# Tuning a nanobody against a DUF5615 protein

The target, a DUF5615 domain-containing protein from Actinomycetota: MRLLLDANLSPRGVAVKLRASGHDVLALAEAPALEGLSDPQVLELATAEERVLVTRNSRDFAPLAREWAEAQRPHAGLILIWTLDHSRFAEIVVGIERYLERWPSQKQWRGLTVAF

The starting nanobody: EVQLVESGGGQVETGGSLRLSCQASGSISGILFMAWFRQRPGKEREFVATIFLKANFETYGSSVKGRFTISRDNAKSTVYLQMNSLKPEDTAVYYCYALKGGTPSWGQGTQVTVSS

In silico complex, binder last:
């Protein structure tokens, strides 16, 4: 699965584990030139790259996803993490992988928003 | 592999303008973004500007915002940095950068010198 991890997710704790499971992961925290992207820009980047976006900034991305849905503008998939702080690496990885197992095709994620 | 060739550096007076070019060649399909970094004398390399090739937007470092403009010419596989209102503190070696598949590529750099 092609993923984009927002900067609030640990590359060492989360991205490495997802890559070990065979996912193609772009982690914003690993790319210095991606500093300072706004939340709309992060969603636009993930959508243009056909990557499922994963973020712990659910409070800001949930209304943004609603705006896109109301405008009939599908994103490439969005996983919102509400209840886990950034250090809960194993639980974050398990939660992500449960959704990816439920929808194993990239196309299934078009316009799909899920949370845990 | 991506090869990057910078040009357009030189000497200019304070308040002047220069336009840097970076031509990309090789396996350029799938480049996520191209960027400019600079290294001022005695300083670490710092971010200047980024242009995303699929997600149609640009970002800038705070010290150059409003003075510098990054743009592209897809037909020439070239990214530009238009530098206006140049100051002595803009004196640096300017590096072109591309990210593809998590792998960075750097140009060899072009010197910009802004005199009083």
């Amino acid at each position: 699965m092609r993923l984009l991890l927002d900067a609030n997710l640990s590359p060492r704790g989360v991205a490495v584990k997802l890559r070990a499971s065979g996912h193609d992961v772009l982690a914003l925290a690993e790319a210095p030139a991606l500093e300072g992207l706004s939340d709309p820009q992060v969603l636009e980047l993930a959508t243009a790259e056909e990557r499922v976006l994963v973020t712990r900034n659910s409070r800001d991305f949930a209304p943004l996803a609603r705006e896109w849905a109301e405008a009939q503008r599908p994103h490439a998939g969005l996983i919102l993490i509400w209840t886990l702080d950034h250090s809960r690496f194993a639980e974050i990885v398990v939660g992500i992988e449960r959704y990816l197992e439920r929808w194993p095709s990239q196309k299934q994620w078009r316009g799909l928003t899920v949370a845990f | 592999e991506v090869q990057l060739v910078e040009s357009g550096g030189g000497q200019v007076e304070t308040g002047g303008s220069l336009r840097l070019s970076c031509q990309a060649s090789g396996s350029i399909s799938g480049i996520l973004f191209m960027a400019w970094f600079r290294q001022r004398p005695g300083k670490e390399r710092e971010f200047v500007a980024t242009i995303f090739l699929k997600a149609n937007f640009e970002t800038y470092g705070s010290s150059v915002k409003g003075r510098f403009t990054i743009s592209r010419d897809n037909a020439k596989s070239t990214v530009y940095l238009q530098m206006n209102s140049l100051k002595p503190e803009d004196t640096a070696v300017y590096y072109c950068y591309a990210l593809k598949g998590g792998t960075p590529s750097w140009g060899q750099g072009t010197q910009v010198t802004v005199s009083s």

The target's site combines hydrophobic residues (Leu26, Ala33, Leu34, Leu37, Leu45) with charged ones (Arg2, Arg19, Glu30, Glu49, Glu50). Numbering is sequential along each chain, not by an antibody scheme, and all mutations are in the binder. Every structure and every effect on binding here comes from computation, not experiment.

## CDR2 and the neighboring loops

F57S+E58G replaces Phe57, which lies against target Leu37, Gln41 and Glu44, and Glu58, which grazes target Gln41. The mutant is expected to be a much weaker binder. No reliable pose emerges, perhaps because serine cannot cover the ring's surface and glycine loosens the backbone.

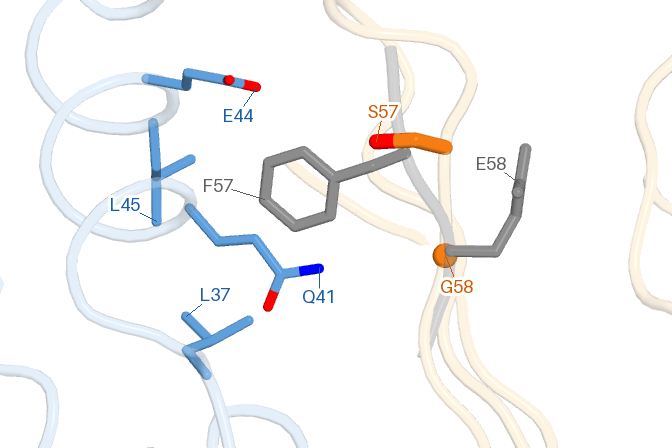
F57S+E58G overlaid on the earlier pose near target Leu37, Gln41 and Glu44, with old side chains gray, new ones orange and target residues blue. Dashes in these pictures mark polar contacts in a single prediction; the text goes by what most predictions agree on, which may be fewer bonds.

L32I+F57I+L99Y also changes Phe57, along with Leu32, which touches target Leu26 and Glu49, and Leu99, which just reaches target Ala31. A stronger binder is expected, and this becomes the best design so far. Ile32 keeps leucine's contacts, Ile57 meets target Gln41 and Leu45, and Tyr99 reaches target Leu26. That added packing may help, though no mutation is tested alone.

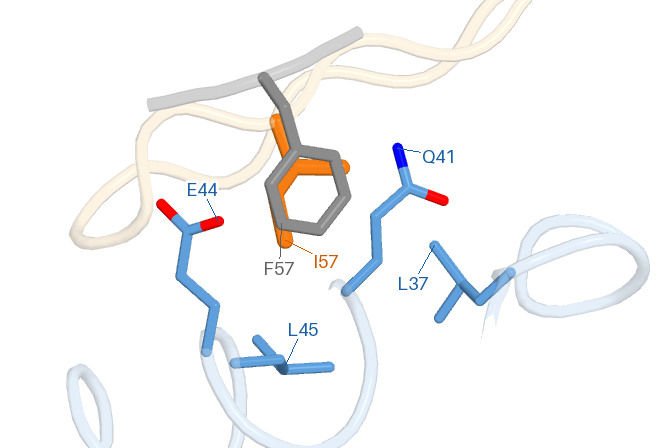
F57I beside target Leu37, Gln41, Glu44 and Leu45.

K54R+I57F changes Lys54, which sits near the like-charged target Arg2, and restores the ring where Ile57 touches target Gln41 and Leu45. This mutant is expected to bind more strongly still, and is carried forward. Arg54 rests against target Arg2 and forms a salt bridge with target Glu50, plausibly offsetting the repulsion. Phe57 covers target Leu37, Glu44 and Leu45, while the binder's Phe52 gains target Leu26.

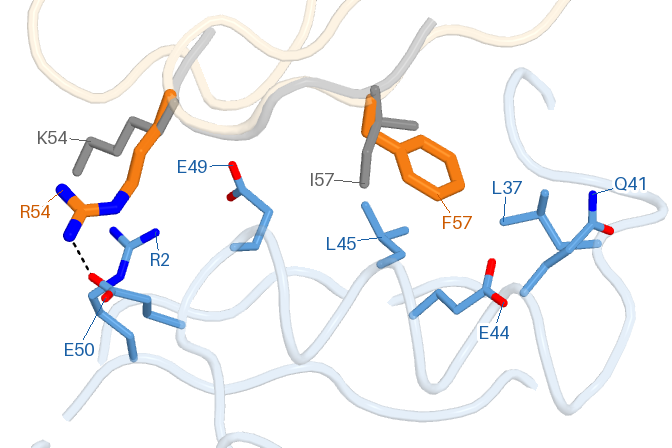
K54R+I57F, with the old binder overlaid on the new pose, near target Arg2, Leu37, Leu45 and Glu50.

## Position 33 and the CDR3 loop

In F33V+G102K, the outgoing Phe33 covers target Ala31, Ala33 and Leu34, and Gly102 makes a backbone hydrogen bond to target Glu30. The expectation is a weaker binder. Val33 reaches only target Leu34, and Lys102 finds no steady partner. The lost hydrogen bond may matter, since glycine allows backbone shapes that other residues resist.

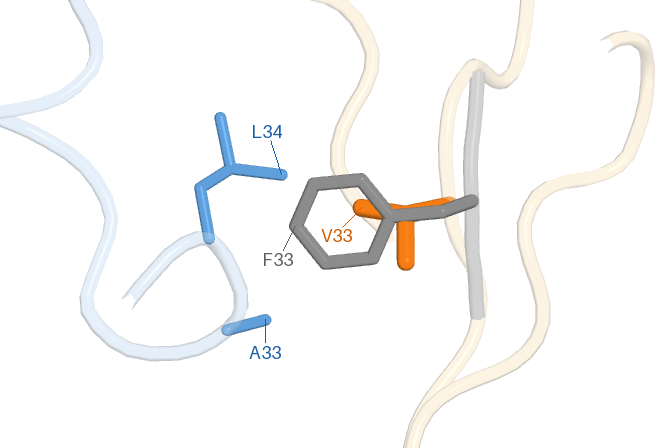
F33V near target Ala33 and Leu34, with the old binder overlaid on the new pose.

F33L+G101E changes the same Phe33, plus Gly101, which brushes target Arg19, Val25 and Glu30. It is expected to be a much weaker binder. Leu33 retains target Ala33 and Leu34, but Glu101 lands near target Asp24, suggesting repulsion between the two acids.

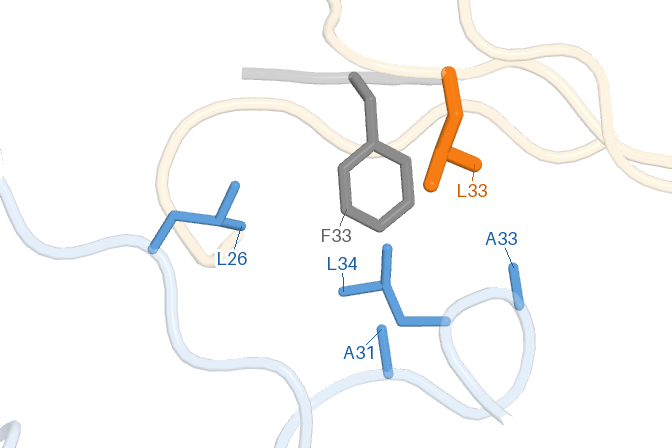
F33L beside target Ala31, Ala33 and Leu34.

R54K+Y99F alters Arg54, with its bridge to target Glu50, and Tyr99. The tyrosine now packs against target Leu26 and Glu30 and hydrogen-bonds to target Arg19, Glu30 and the Ala27 backbone. A far weaker binder is expected. The pose shifts, leaving Lys54 on target Ala48 and Phe99 on target Leu26. Losing both the salt bridge and the hydroxyl's bonds is the likely cost.

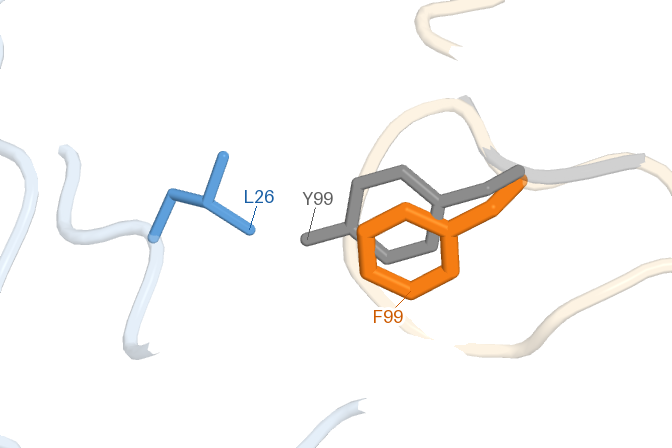
Y99F near target Leu26, with the old binder overlaid on the new pose.

## Around target Leu26, Leu34 and Leu45

I32E+F57K+G102K puts charges in place of Ile32 (on target Leu26), Phe57 (on target Leu37, Glu44 and Leu45) and Gly102 (bonded to target Glu30). The mutant is expected to bind far more weakly. The prediction settles on no convincing pose, probably because burying charges against leucines strips away their water without compensation.

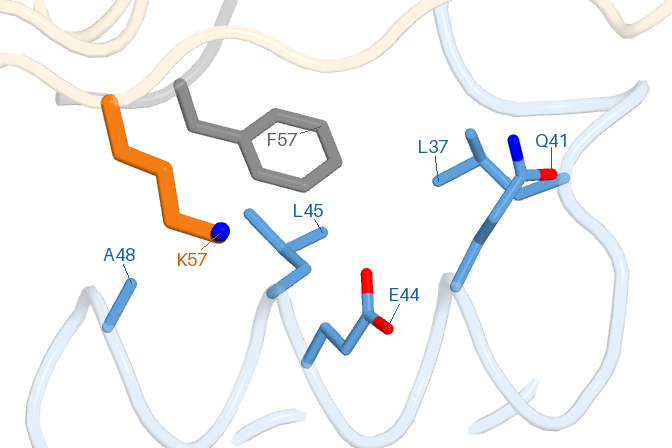
F57K near target Leu37, Glu44 and Leu45.

F33M+F52L removes two rings: Phe33, over target Ala31, Ala33 and Leu34, and Phe52, which spans target Leu26, Leu34, Leu45 and Glu49. This one is expected to be a weaker binder. Met33 preserves its position's contacts, but Leu52 misses target Leu26, and the binder's Thr50 loses its hydrogen bond to the target's Ala33 backbone. Leucine may be too small at 52.

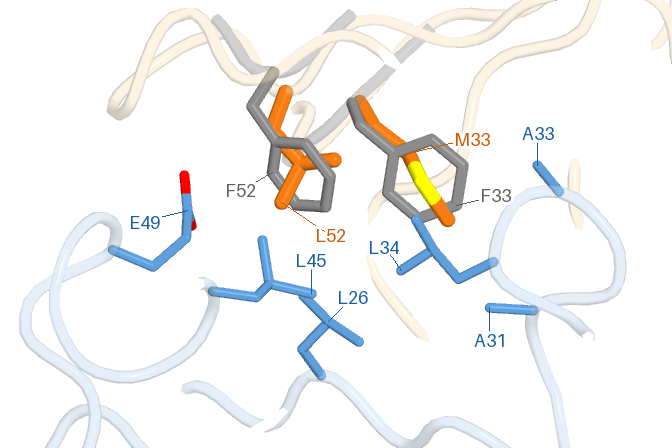
F33M+F52L among target Leu26, Ala33, Leu34 and Leu45.

F52L+Y99Q pairs that Phe52 mutation with replacement of Tyr99, the hydrogen-bonding partner of target Arg19, Ala27 and Glu30. Much weaker binding is expected. In a shifted pose, Leu52 holds only target Leu34 and Leu45, and Gln99 scarcely reaches target Leu26. Polarity alone apparently cannot replace tyrosine's ring and well-placed hydroxyl.

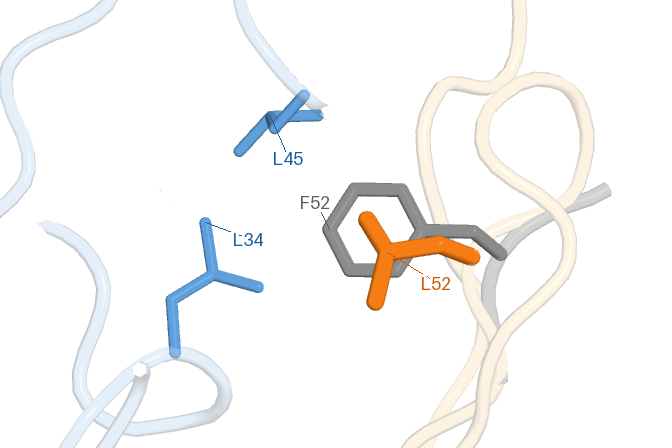
F52L near target Leu34 and Leu45, with the old binder overlaid on the new pose.

F52G+R54W+G101A changes Phe52 amid the target's leucines, Arg54 at target Glu50, and the lightly engaged Gly101. Here a much weaker binder is expected. No dependable pose is found, which fits removing a central ring and a salt bridge together.

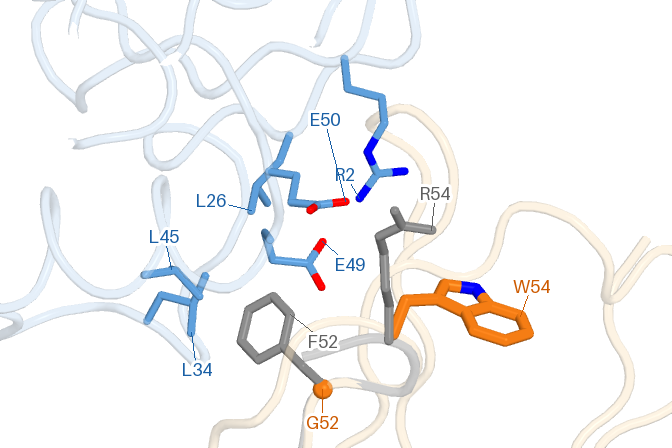
F52G+R54W overlaid on the earlier pose near target Leu26, Leu34, Leu45 and Glu50.

I32L+T59I+G102F replaces Ile32 on target Leu26, Thr59 at the fringe of target Ala33 and Leu37, and Gly102 at target Glu30. It is expected to be a far weaker binder. Leu32 keeps target Leu26, Ile59 meets target Leu37, and Phe102 leans on target Arg19. However, Gly102's hydrogen bond goes, as do Tyr99's bond to target Ala27 and Phe57's contact with target Leu37. The new packing seemingly cannot repay those losses.

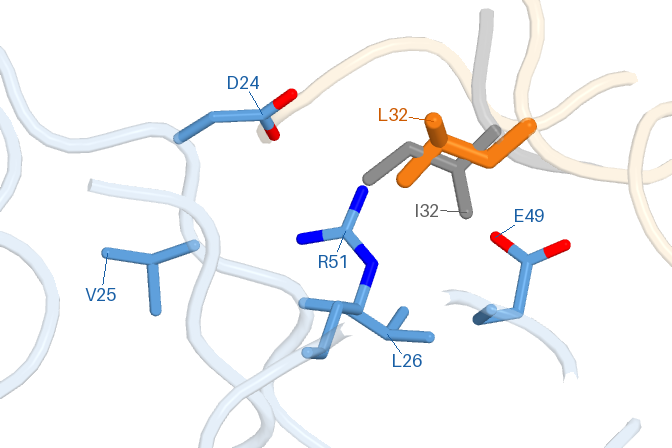
I32L near target Leu26 and Glu49.

I32F+R54F places rings where Ile32 touches target Leu26 and Arg54 meets target Arg2 and Glu50. The expected result is a much weaker binder. The pose is too uncertain to read, but phenylalanine cannot form the salt bridge and may crowd position 32.

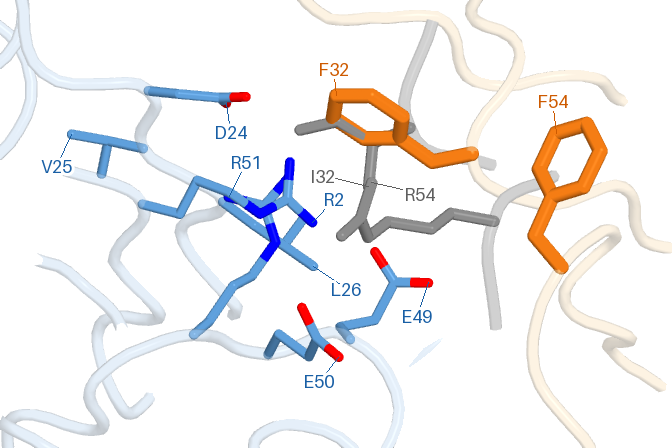
I32F+R54F near target Arg2, Leu26 and Glu50.

## The target's Glu30 loop and Glu49 helix

F33L+P104N revisits Phe33, over target Ala31, Ala33 and Leu34, and changes Pro104, which has no steady target contact. The mutant is expected to be a stronger binder, and becomes the best design so far. Leu33 touches only target Leu34, but Asn104 hydrogen-bonds to the target's Glu30 backbone. The binder's Tyr97 gains target Pro32 and Ala33, and Tyr99 gains target Ala31, so a closer CDR3 fit may explain the gain. F33L is evidently tolerable, which points toward G101E in the earlier pairing.

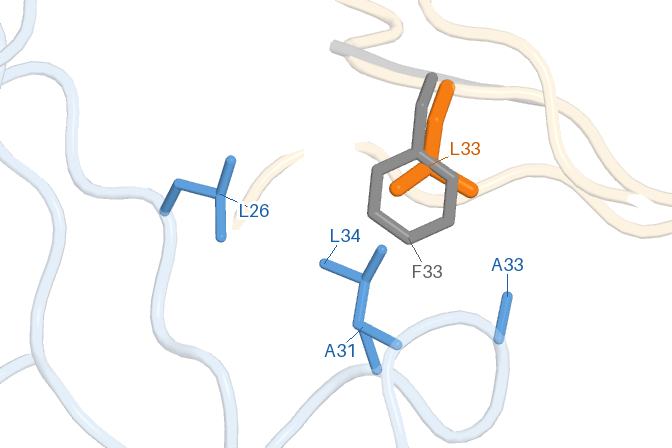
F33L near target Ala31, Ala33 and Leu34.

F52P+Y97F changes Phe52, on target Leu26, Leu34, Leu45 and Glu49, and Tyr97, on target Pro32 and Ala33. A much weaker binder is expected. Phe97 keeps both contacts, whereas Pro52 only skims target Leu45. The binder also loses Thr50's hydrogen bond and Arg54's bridge to target Glu50, although Arg54 pairs with target Glu49 instead. Proline is the likelier cause, removing the ring and perhaps distorting CDR2.

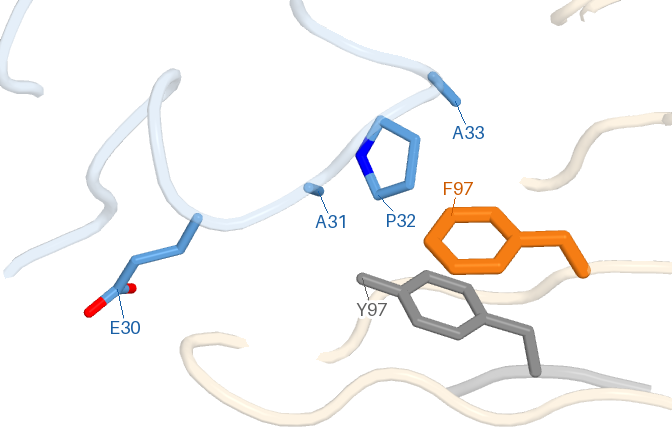
Y97F beside target Pro32 and Ala33.

A55S+G101N replaces Ala55, which touches target Ala48 and Glu49 and bonds to the latter through its backbone, and Gly101, loosely near target Arg19. This mutant is expected to bind more weakly. Ser55 adds a hydrogen bond to target Glu49 and Asn101 one to target Arg19, but Phe52 loses target Leu26 and Gly102 loses target Glu30. The new bonds may be worth less than the contacts lost.

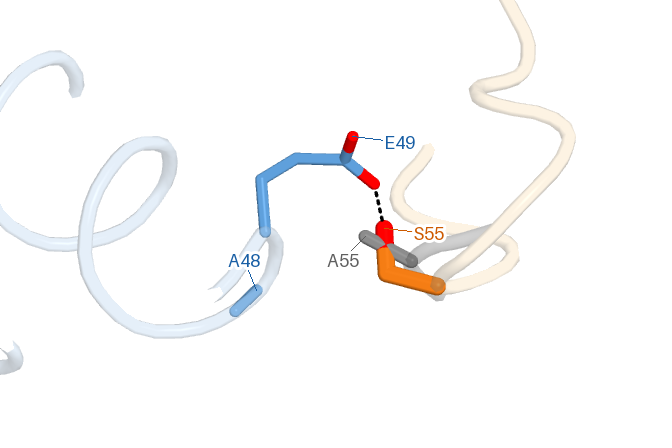
A55S beside target Ala48 and Glu49.

T50F+Y97W enlarges Thr50, bonded to the target's Ala33 backbone, and Tyr97, on target Pro32 and Ala33. It is expected to be about as strong a binder as the best design so far, and is not kept. Phe50 covers target Ala33, Leu34 and Leu37, and Trp97 adds target Ala31. Extra packing may roughly balance the lost hydrogen bond.

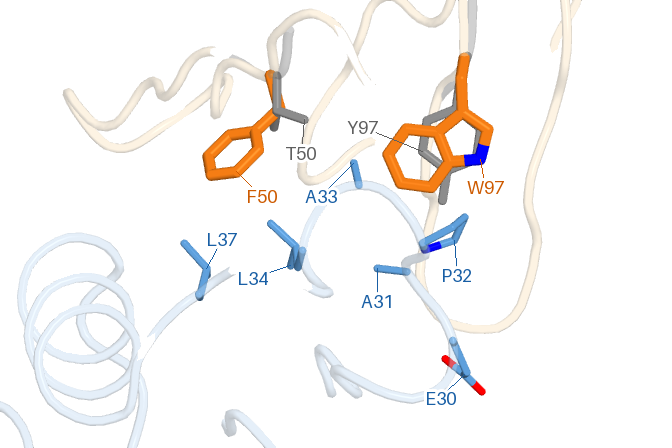
T50F+Y97W near target Ala31, Pro32, Ala33, Leu34 and Leu37.

## What this target wants

The best design overall carries L32I+F33L+K54R+L99Y+P104N. It has a confidently modelled interface and is expected to be a much stronger binder than the start.

Its sequence: EVQLVESGGGQVETGGSLRLSCQASGSISGIILMAWFRQRPGKEREFVATIFLRANFETYGSSVKGRFTISRDNAKSTVYLQMNSLKPEDTAVYYCYAYKGGTNSWGQGTQVTVSS

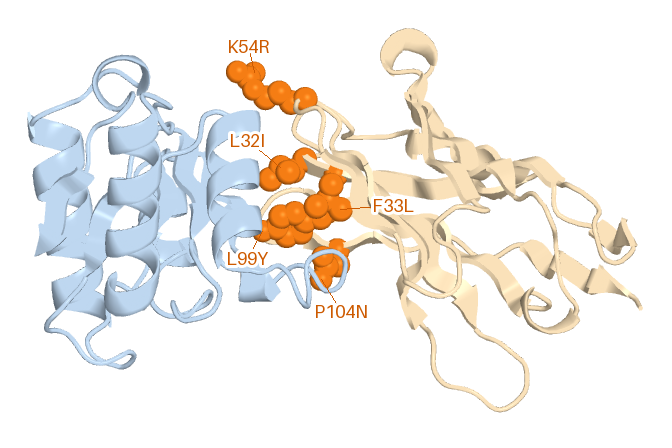
The final complex, with the target pale blue, the binder pale orange and side chains that differ from the start as orange spheres.

The predictions favor a hydrophobic center on the binder: phenylalanine at 52 across target Leu26, Leu34 and Leu45, a hydrophobic residue at 57, and medium-sized nonpolar side chains at 32 and 33. Framework Phe37 and Phe47, together with an aromatic residue at 97, cover the target's Pro32–Ala33 stretch.

Around that center, they favor specific polar partners: Arg54 for target Glu50, Tyr99 for target Arg19, Ala27 and Glu30, and Gly102 and Asn104 for target Glu30. Position 50 appears to accept either a hydrogen bond or packing.

The predictions argue against shrinking Phe52, placing charges on the target's leucines, putting an acid near target Asp24, or replacing Arg54, Tyr99, Gly101 or Gly102. Because mutations always came in groups, these preferences are inferred from recurring patterns.